User: What surface does this minibinder cover on its target, a DNA primase from Streptomyces?

Target: MTFAERREAVEWLASQSYDPLRVRRAWATSRSALVPGAGPCFDTIRMPAPLVRRIAGARDRTSIQAALAEHGITTAVMADGWPRVYYVLIPPGTREQREQWDVPGVERLTPTCRIPLPAPGRTELPGAHWVLPAPAGPGDLCAPDGIRRFVTG

Starting binder: GISDEDMDLFSSQWDKIENAENAKEYTKELQGLYRIYQKLLRDYPEDKKEIKKLFLIYLNHLIGHAKEEKKTDPAYKKVLKKLLKIKKKVN

Computed backbone of the complex, before any changes:
């Protein structure tokens, strides 16, 4: 990610919160920021880490990245915990679309859920971090169909 | 290995530190994280080396953060001293 792309991602991603300055302040002090799991910039698919490891057949970062890439998932994936969970960012949907997303073991988050959004350049522990590059804008979000293919095999 | 419940407990406590609004709250939640670390060592003795290694990653990040906060908030001087004391105990 270039400096210009990182700046654009910072401004766009922070706008998921109705208080983007709070988000940017957290990132300036090397903290993640709690933002809605579904909002104006993106919606979120949450996948349990045991599921992702089972599908990938591996636990290490590089193998997880490769498995995701085999299904066309190359951006907008973050992890939290050691990891306990993976989050994939997808285009925002209507309330009806959010309620219809129902894949066993995988959840499309509601607007009342919070996720710990890391700064776009944060790619390592501790805490939430990007496993695949942070999206710089709407065009870098994952397609839901790619996630369906990944979790269904 | 460490259960999903215990991984969630640790991650939730970490989130509280990251959302701390001042040095007092930061110190309180840091103590909570340290207690969870100690619980993990007791409950998963076979994973002790890995738990210690991972906790040091978290601790070193907090030390860096406290050093930056100290530049504009002197209350973080005591937070930094607490972090360094914990690091000595972990080593």
């Amino acid at each position: 990610m270039t400096f210009a792309e990182r700046r654009e991602a910072v401004e766009w991603l922070a706008s998921q919160s109705y208080d983007p300055l709070r988000v940017r302040r957290a990132w300036a002090t090397s903290r993640s920021a709690l933002v809605p799991g579904a909002g104006p910039c993106f919606d979120t698919i949450r996948m349990p880490a045991p599921l992702v490891r089972r599908i990938a057949g591996a636990r290490d970062r590089t193998s997880i990245q490769a498995a995701l890439a085999e299904h066309g998932i190359t951006t907008a994936v973050m992890a939290d915990g050691w990891p306990r969970v993976y989050y994939v960012l997808i285009p925002p949907g209507t309330r009806e679309q959010r309620e219809q997303w129902d894949v066993p073991g995988v959840e499309r988050l509601t607007p009342t859920c919070r996720i710990p959004l890391p700064a776009p350049g944060r790619t390592e522990l501790p805490g939430a971090h990007w496993v695949l590059p942070a999206p710089a804008g709407p065009g870098d979000l994952c397609a839901p169909d790619g996630i369906r293919r990944f979790v269904t095999g | 290995g460490i259960s999903d419940e215990d991984m969630d407990l640790f991650s939730s406590q970490w989130d509280k530190i990251e959302n701390a609004e001042n040095a007092k709250e930061y110190t309180k939640e840091l103590q909570g994280l340290y207690r969870i670390y100690q619980k993990l060592l007791r409950d998963y003795p076979e994973d002790k080396k890995e738990i210690k290694k991972l906790f040091l990653i978290y601790l070193n990040h907090l030390i860096g953060h406290a050093k930056e906060e100290k530049k504009t908030d002197p209350a973080y001087k005591k937070v930094l001293k607490k972090l360094l004391k914990i690091k000595k105990k972990v080593n």

Expert: It covers a site made mostly of loops: Thr29 to Ser32, Trp82 with nearby Arg84, and Leu125 to Gly127. Binder Ile2, Phe10, Leu40 and Leu54 gather around target Trp82, while binder Trp14, Tyr58 and His61 lie against target Pro126. All structures and binding effects here are computed, and none is measured.

User: What does F10I+I57T+Y58W+H61F do to the binder?

Expert: It is predicted to be very damaging, and no reliable pose emerges. Binder Phe10 and Ile57 originally touch target Trp82 and Leu125, while Tyr58 and His61 hydrogen-bond to the target backbone at Gly127 and Ser30. Phenylalanine cannot make histidine's bond, but the blame could lie with any of these mutations.

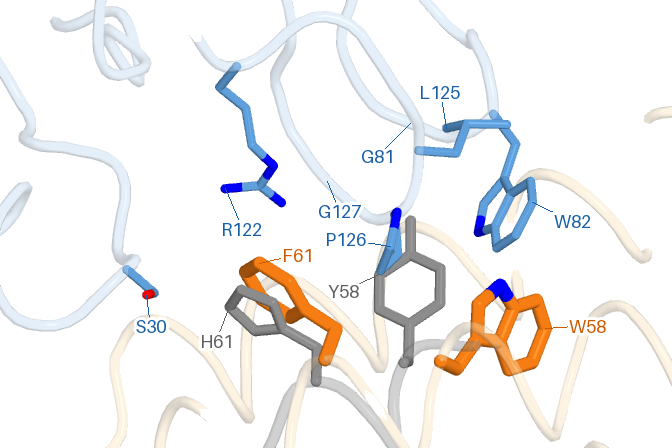
H61F and Y58W near target Ser30, Pro126 and Gly127, with old side chains gray, new ones orange and target residues blue. Each close-up shows one of several predicted models, with close polar atoms joined by dashes; the text goes by what most predictions agree on, which may be fewer bonds.

User: And D8E+F10Y?

Expert: This mutant underperforms badly in silico and cannot be placed with confidence. Binder Asp8 starts with a salt bridge to target Arg84. Glutamate keeps the charge but lengthens the reach, and tyrosine adds a hydroxyl beside target Trp82, so either might disturb the fit.

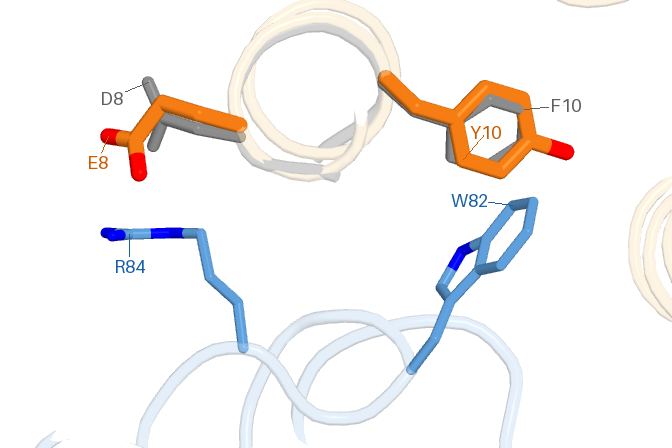
D8E and F10Y, laid onto the earlier pose, with target Trp82 and Arg84.

User: What about M7Q+I57A+Y58M+H65R?

Expert: The modelled interaction gets stronger, making this the baseline. Binder Gln7 rests on target Trp82, and Glu50 gains a hydrogen bond to it. Ala57 only grazes target Leu125, and Met58 keeps Pro126 but loses the Gly127 bond. Binder Leu54 now reaches Leu125 and Pro126, perhaps because its smaller neighbours let the third helix settle differently. Arg65 trades target Thr29 for Arg31, despite their shared charge.

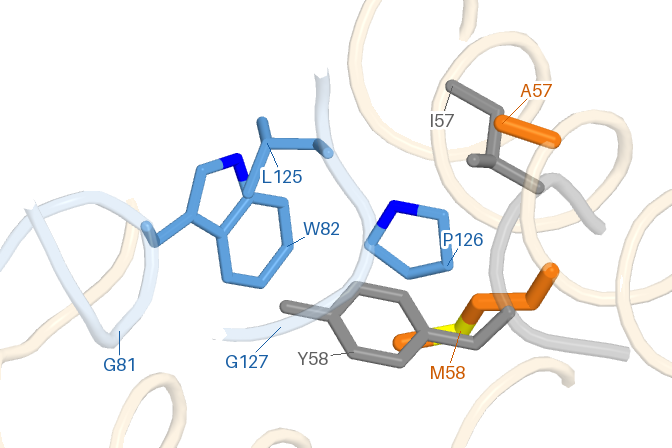
Y58M and I57A near target Leu125, Pro126 and Gly127.

User: How does I2N+A57R+E69I compare with that baseline?

Expert: It is predicted to bind far worse, with no dependable pose. Asparagine replaces a hydrophobic partner of target Trp82, and arginine puts a long, charged chain by target Leu125. Either could be costly, whereas binder Glu69 only brushes target Thr29 beforehand.

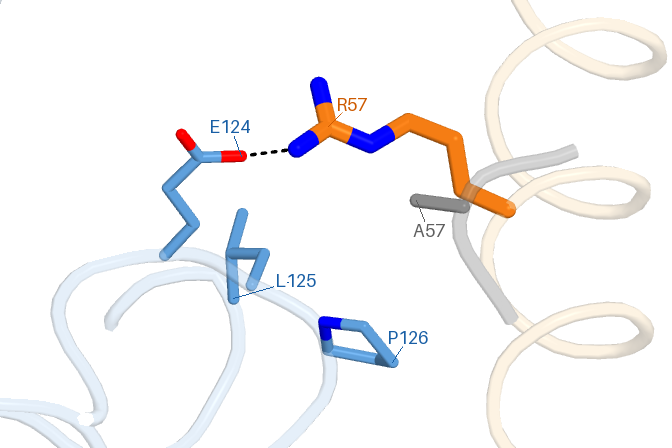
A57R beside target Glu124, Leu125 and Pro126.

User: And I2E+R65K?

Expert: This pair is predicted to be damaging. Neither new residue keeps a steady contact, and the pose shifts. Binder Gln7 and Phe10 leave target Trp82, and Glu18 loses its bond to the target's Ser32 backbone. Binder Asp47 picks up target Arg59 and Trp82, apparently without compensating.

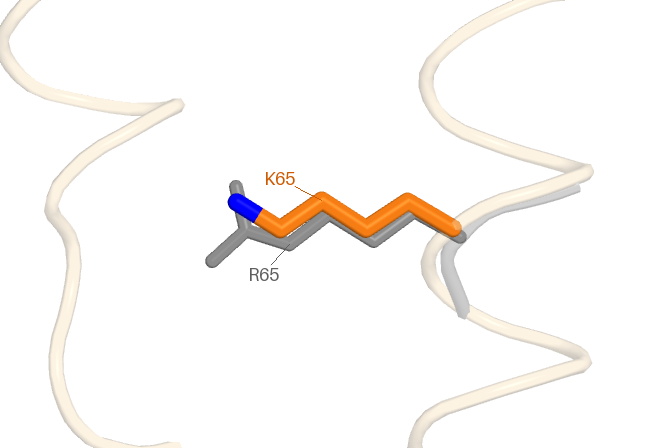
R65K, with the old binder laid onto the new pose and no target residue near enough to draw.

User: What happens with F10Y+E18N+E50P?

Expert: The modelled interaction gets weaker. Binder Tyr10 still meets target Trp82, Asn18 keeps the Ser32 backbone bond, and Glu68 and Glu69 gain target Thr29. Pro50, however, loses the hydrogen bond to Trp82 and may strain its helix, which is a plausible cause.

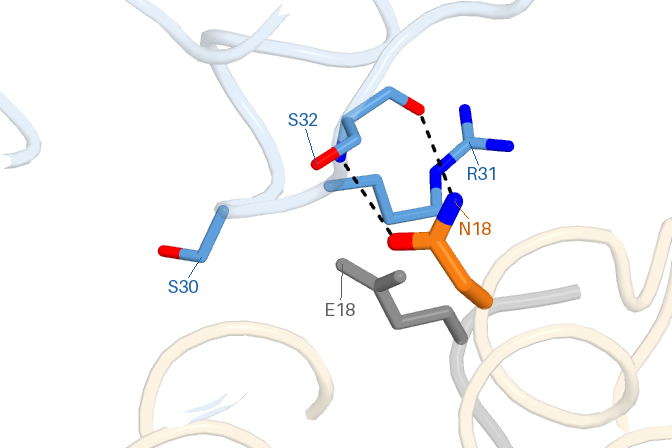
E18N beside target Ser30, Arg31 and Ser32.

User: How about I2M+F10L+E69L?

Expert: It underperforms in silico. Binder Leu10 holds target Trp82 and Leu69 meets target Thr29, but Met2, Leu40 and Glu50 all lose Trp82, and Leu54 loses target Pro126. Hydrophobic character alone seems insufficient, so shape probably matters around the tryptophan.

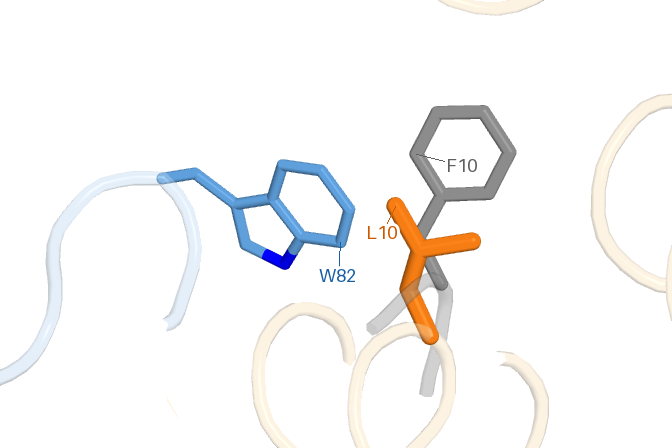
F10L against target Trp82.

User: And I2S+E50L+L54Q+H61A?

Expert: Predicted binding is much worse, and the pose is uncertain. The mutations remove binder Glu50's bond to target Trp82, make its hydrophobic partners Ile2 and Leu54 polar, and strip His61 of the ring that meets target Ser30 and Pro126. The losses may add up.

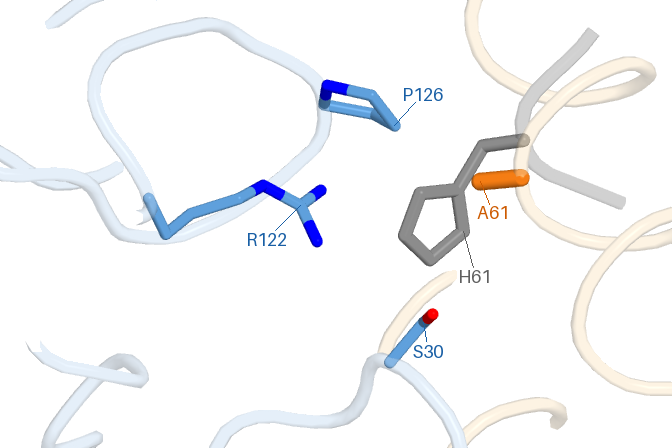
H61A near target Ser30, Arg122 and Pro126.

User: What does I17V+G64D do?

Expert: It outperforms the baseline by a wide margin in silico and replaces it. Binder position 17 has no steady target contact before or after, and Asp64 only skims target Ser30. Elsewhere, binder Ser11 gains target Gly81 and Glu68 gains Thr29. These contacts hardly explain so large a gain. Replacing glycine may steady the helix, and an acid may suit this arginine-bearing surface.

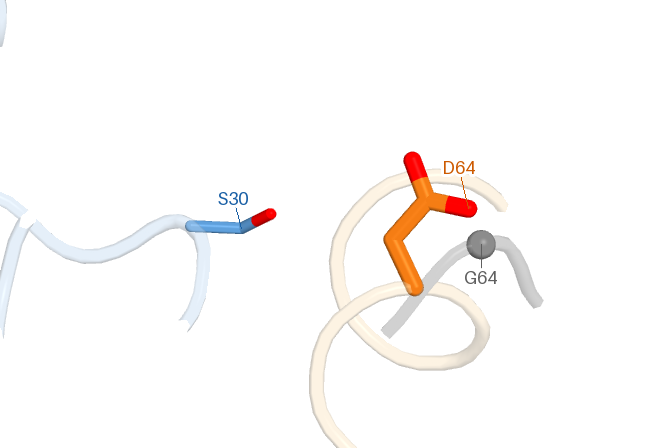
G64D beside target Ser30.

User: And Q7E+L54A?

Expert: The prediction is that it is highly damaging, with no convincing placement. In the baseline, binder Leu54 spans target Trp82, Leu125 and Pro126, which alanine is probably too short to do. Glu7 also puts a charge beside Trp82, so the effects cannot be separated.

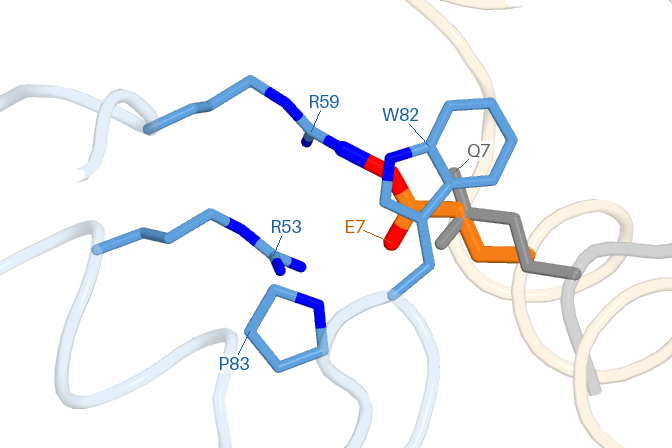
Q7E near target Arg53, Arg59, Trp82 and Pro83.

User: What about I2V+M58L?

Expert: It underperforms severely in silico, leaving the pose unresolved. Valine shortens binder Ile2 at target Trp82, and leucine puts a branched chain where flexible Met58 meets target Pro126. One or both spots may be sensitive to shape.

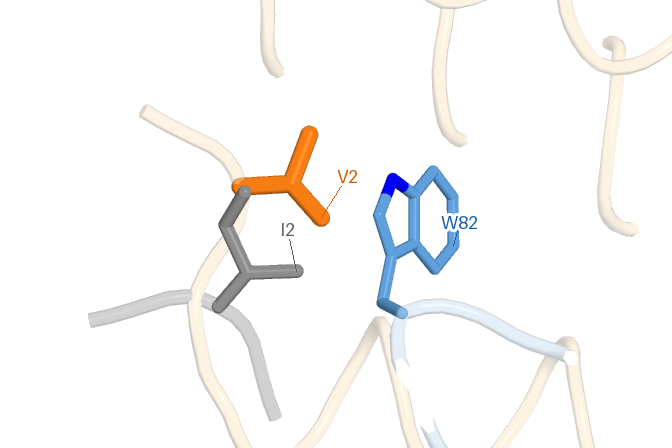
I2V next to target Trp82.

User: And N19D+L56K+H61V?

Expert: This is predicted to be advantageous and becomes the baseline. Binder His61 by now touches target Arg122 and Pro126, and valine keeps only Pro126, a fitting partner for a compact nonpolar group. Binder Glu18 gains a hydrogen bond to the target's Ser32 side chain. Positions 19 and 56 have no steady target contact either way, though they could contribute indirectly.

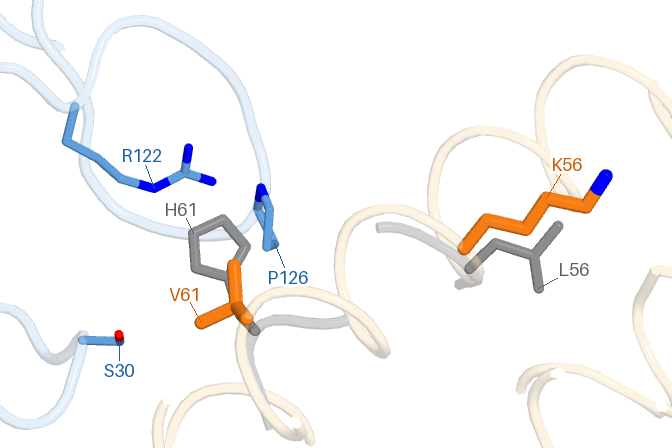
H61V and L56K, with target Ser30, Arg122 and Pro126.

User: How does Q7K+A57I+M58Y+R65H fare?

Expert: The modelled interaction gets far weaker, and no pose is trustworthy. Positions 57, 58 and 65 revert to their starting residues, restoring bulk by target Pro126 and removing the arginine that meets target Thr29 and Arg31. Lys7 also brings a charge to target Trp82, so the reversions may not be responsible.

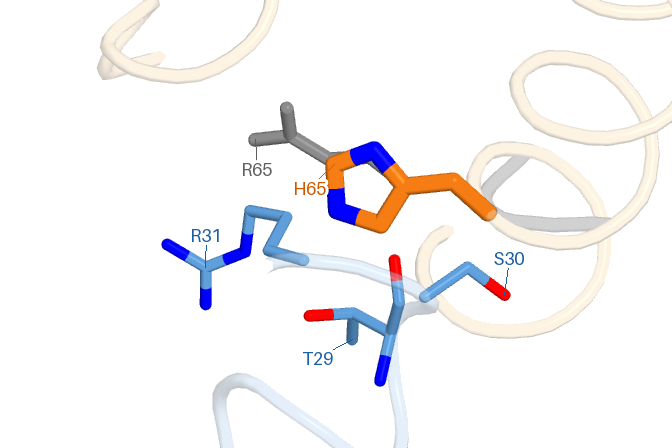
R65H, laid onto the earlier pose, near target Thr29, Ser30 and Arg31.

User: And D8E+A57F+E69Q?

Expert: It is expected to bind much worse, with no clear docking position. Binder Asp8 now only grazes target Arg84, and Glu69 rests on target Thr29. Those mutations are chemically mild, so crowding by Phe57 at target Leu125 and Pro126 is a reasonable guess, although D8E also appears in an earlier poor mutant.

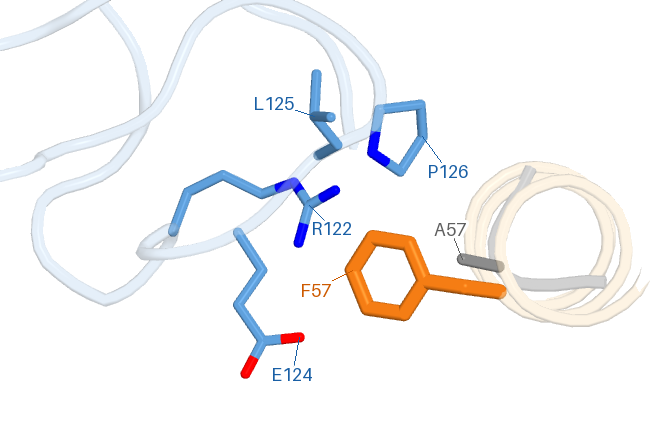
A57F, laid onto the earlier pose, near target Arg122, Leu125 and Pro126.

User: What about L40V+R65Q?

Expert: Its predicted effect is strongly damaging. The shorter binder Val40 loses target Trp82, and Glu18 loses its bonds to target Ser32. Gln65 leaves target Thr29 but bonds to the Ser30 backbone, while binder Glu69 forms a salt bridge with target Arg31, Glu18's backbone bonds to Arg31, and Glu50 bonds to Trp82. The losses seem to outweigh these polar gains.

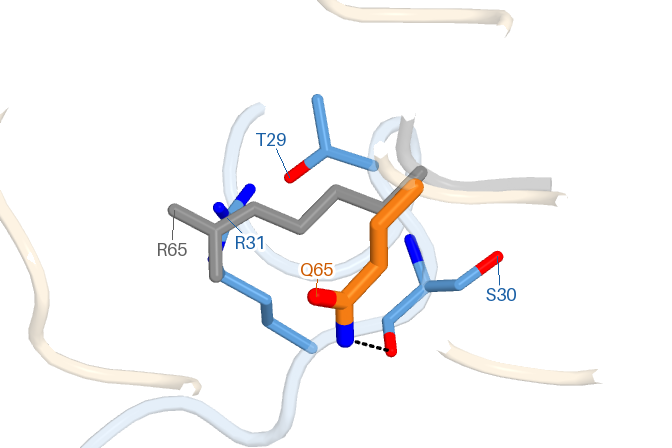
R65Q beside target Thr29, Ser30 and Arg31.

User: And E18K+V61E+D64L+R65P?

Expert: This one falls far below the baseline in silico. Binder Glu61 keeps target Pro126 and adds a salt bridge to Arg122. But Lys18 loses target Ser32 and only skims Arg31, which may repel it. Leu64 and Pro65 make no steady contact, and proline may distort the helix.

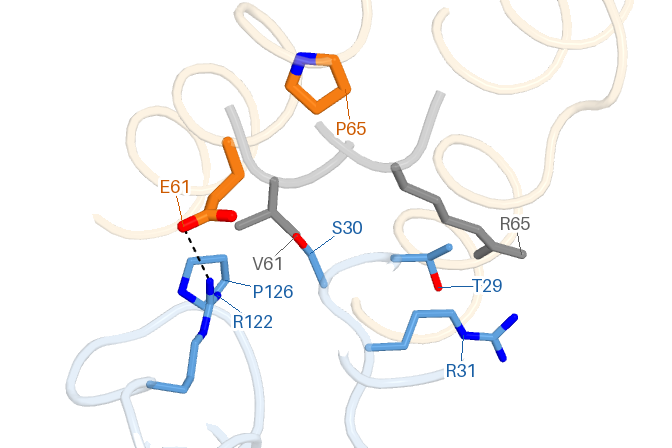
V61E and R65P near target Thr29, Arg31, Arg122 and Pro126.

User: What does A57E+R65A do?

Expert: Binding is predicted to be far worse, without a credible pose. Glutamate places a charge by nonpolar target Leu125 and Pro126, and alanine probably cannot reach target Thr29 and Arg31 as binder Arg65 does. Either could account for it.

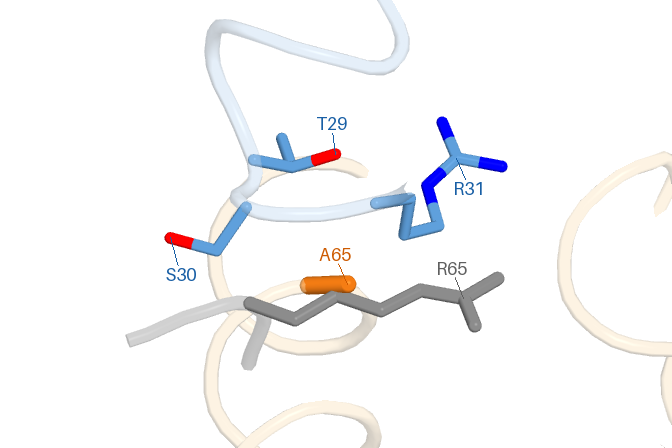
R65A near target Thr29, Ser30 and Arg31.

User: Which design is best overall?

Expert: It is the baseline carrying M7Q+I17V+N19D+L56K+I57A+Y58M+H61V+G64D+H65R, predicted to bind far better than the start, with a confidently modelled interface.

Final binder: GISDEDQDLFSSQWDKVEDAENAKEYTKELQGLYRIYQKLLRDYPEDKKEIKKLFKAMLNVLIDRAKEEKKTDPAYKKVLKKLLKIKKKVN

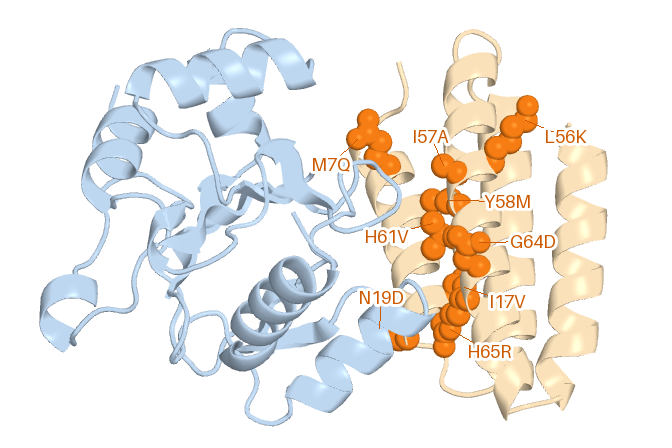
The final complex, with the target pale blue, the binder pale orange and side chains that differ from the start as orange spheres.

User: So what does this target want from a binder?

Expert: The predictions favor surrounding target Trp82 with hydrophobic binder Ile2, Phe10, Leu40 and Leu54, plus neutral Gln7. Leu54 also reaches target Leu125 and Pro126, and Trp14, Met58 and Val61 give Pro126 further nonpolar cover, with small Ala57 alongside. At target Thr29 to Ser32, they favor binder Glu18 for hydrogen bonds, the long Arg65, Glu68 and Glu69 for packing, and Asp64 nearby.

They disfavor shortening or charging the side chains around Trp82, bulk or charge at binder position 57, prolines in the third helix, and trading established contacts for a new salt bridge. Every mutation is made alongside others, so these single-position preferences remain inferences.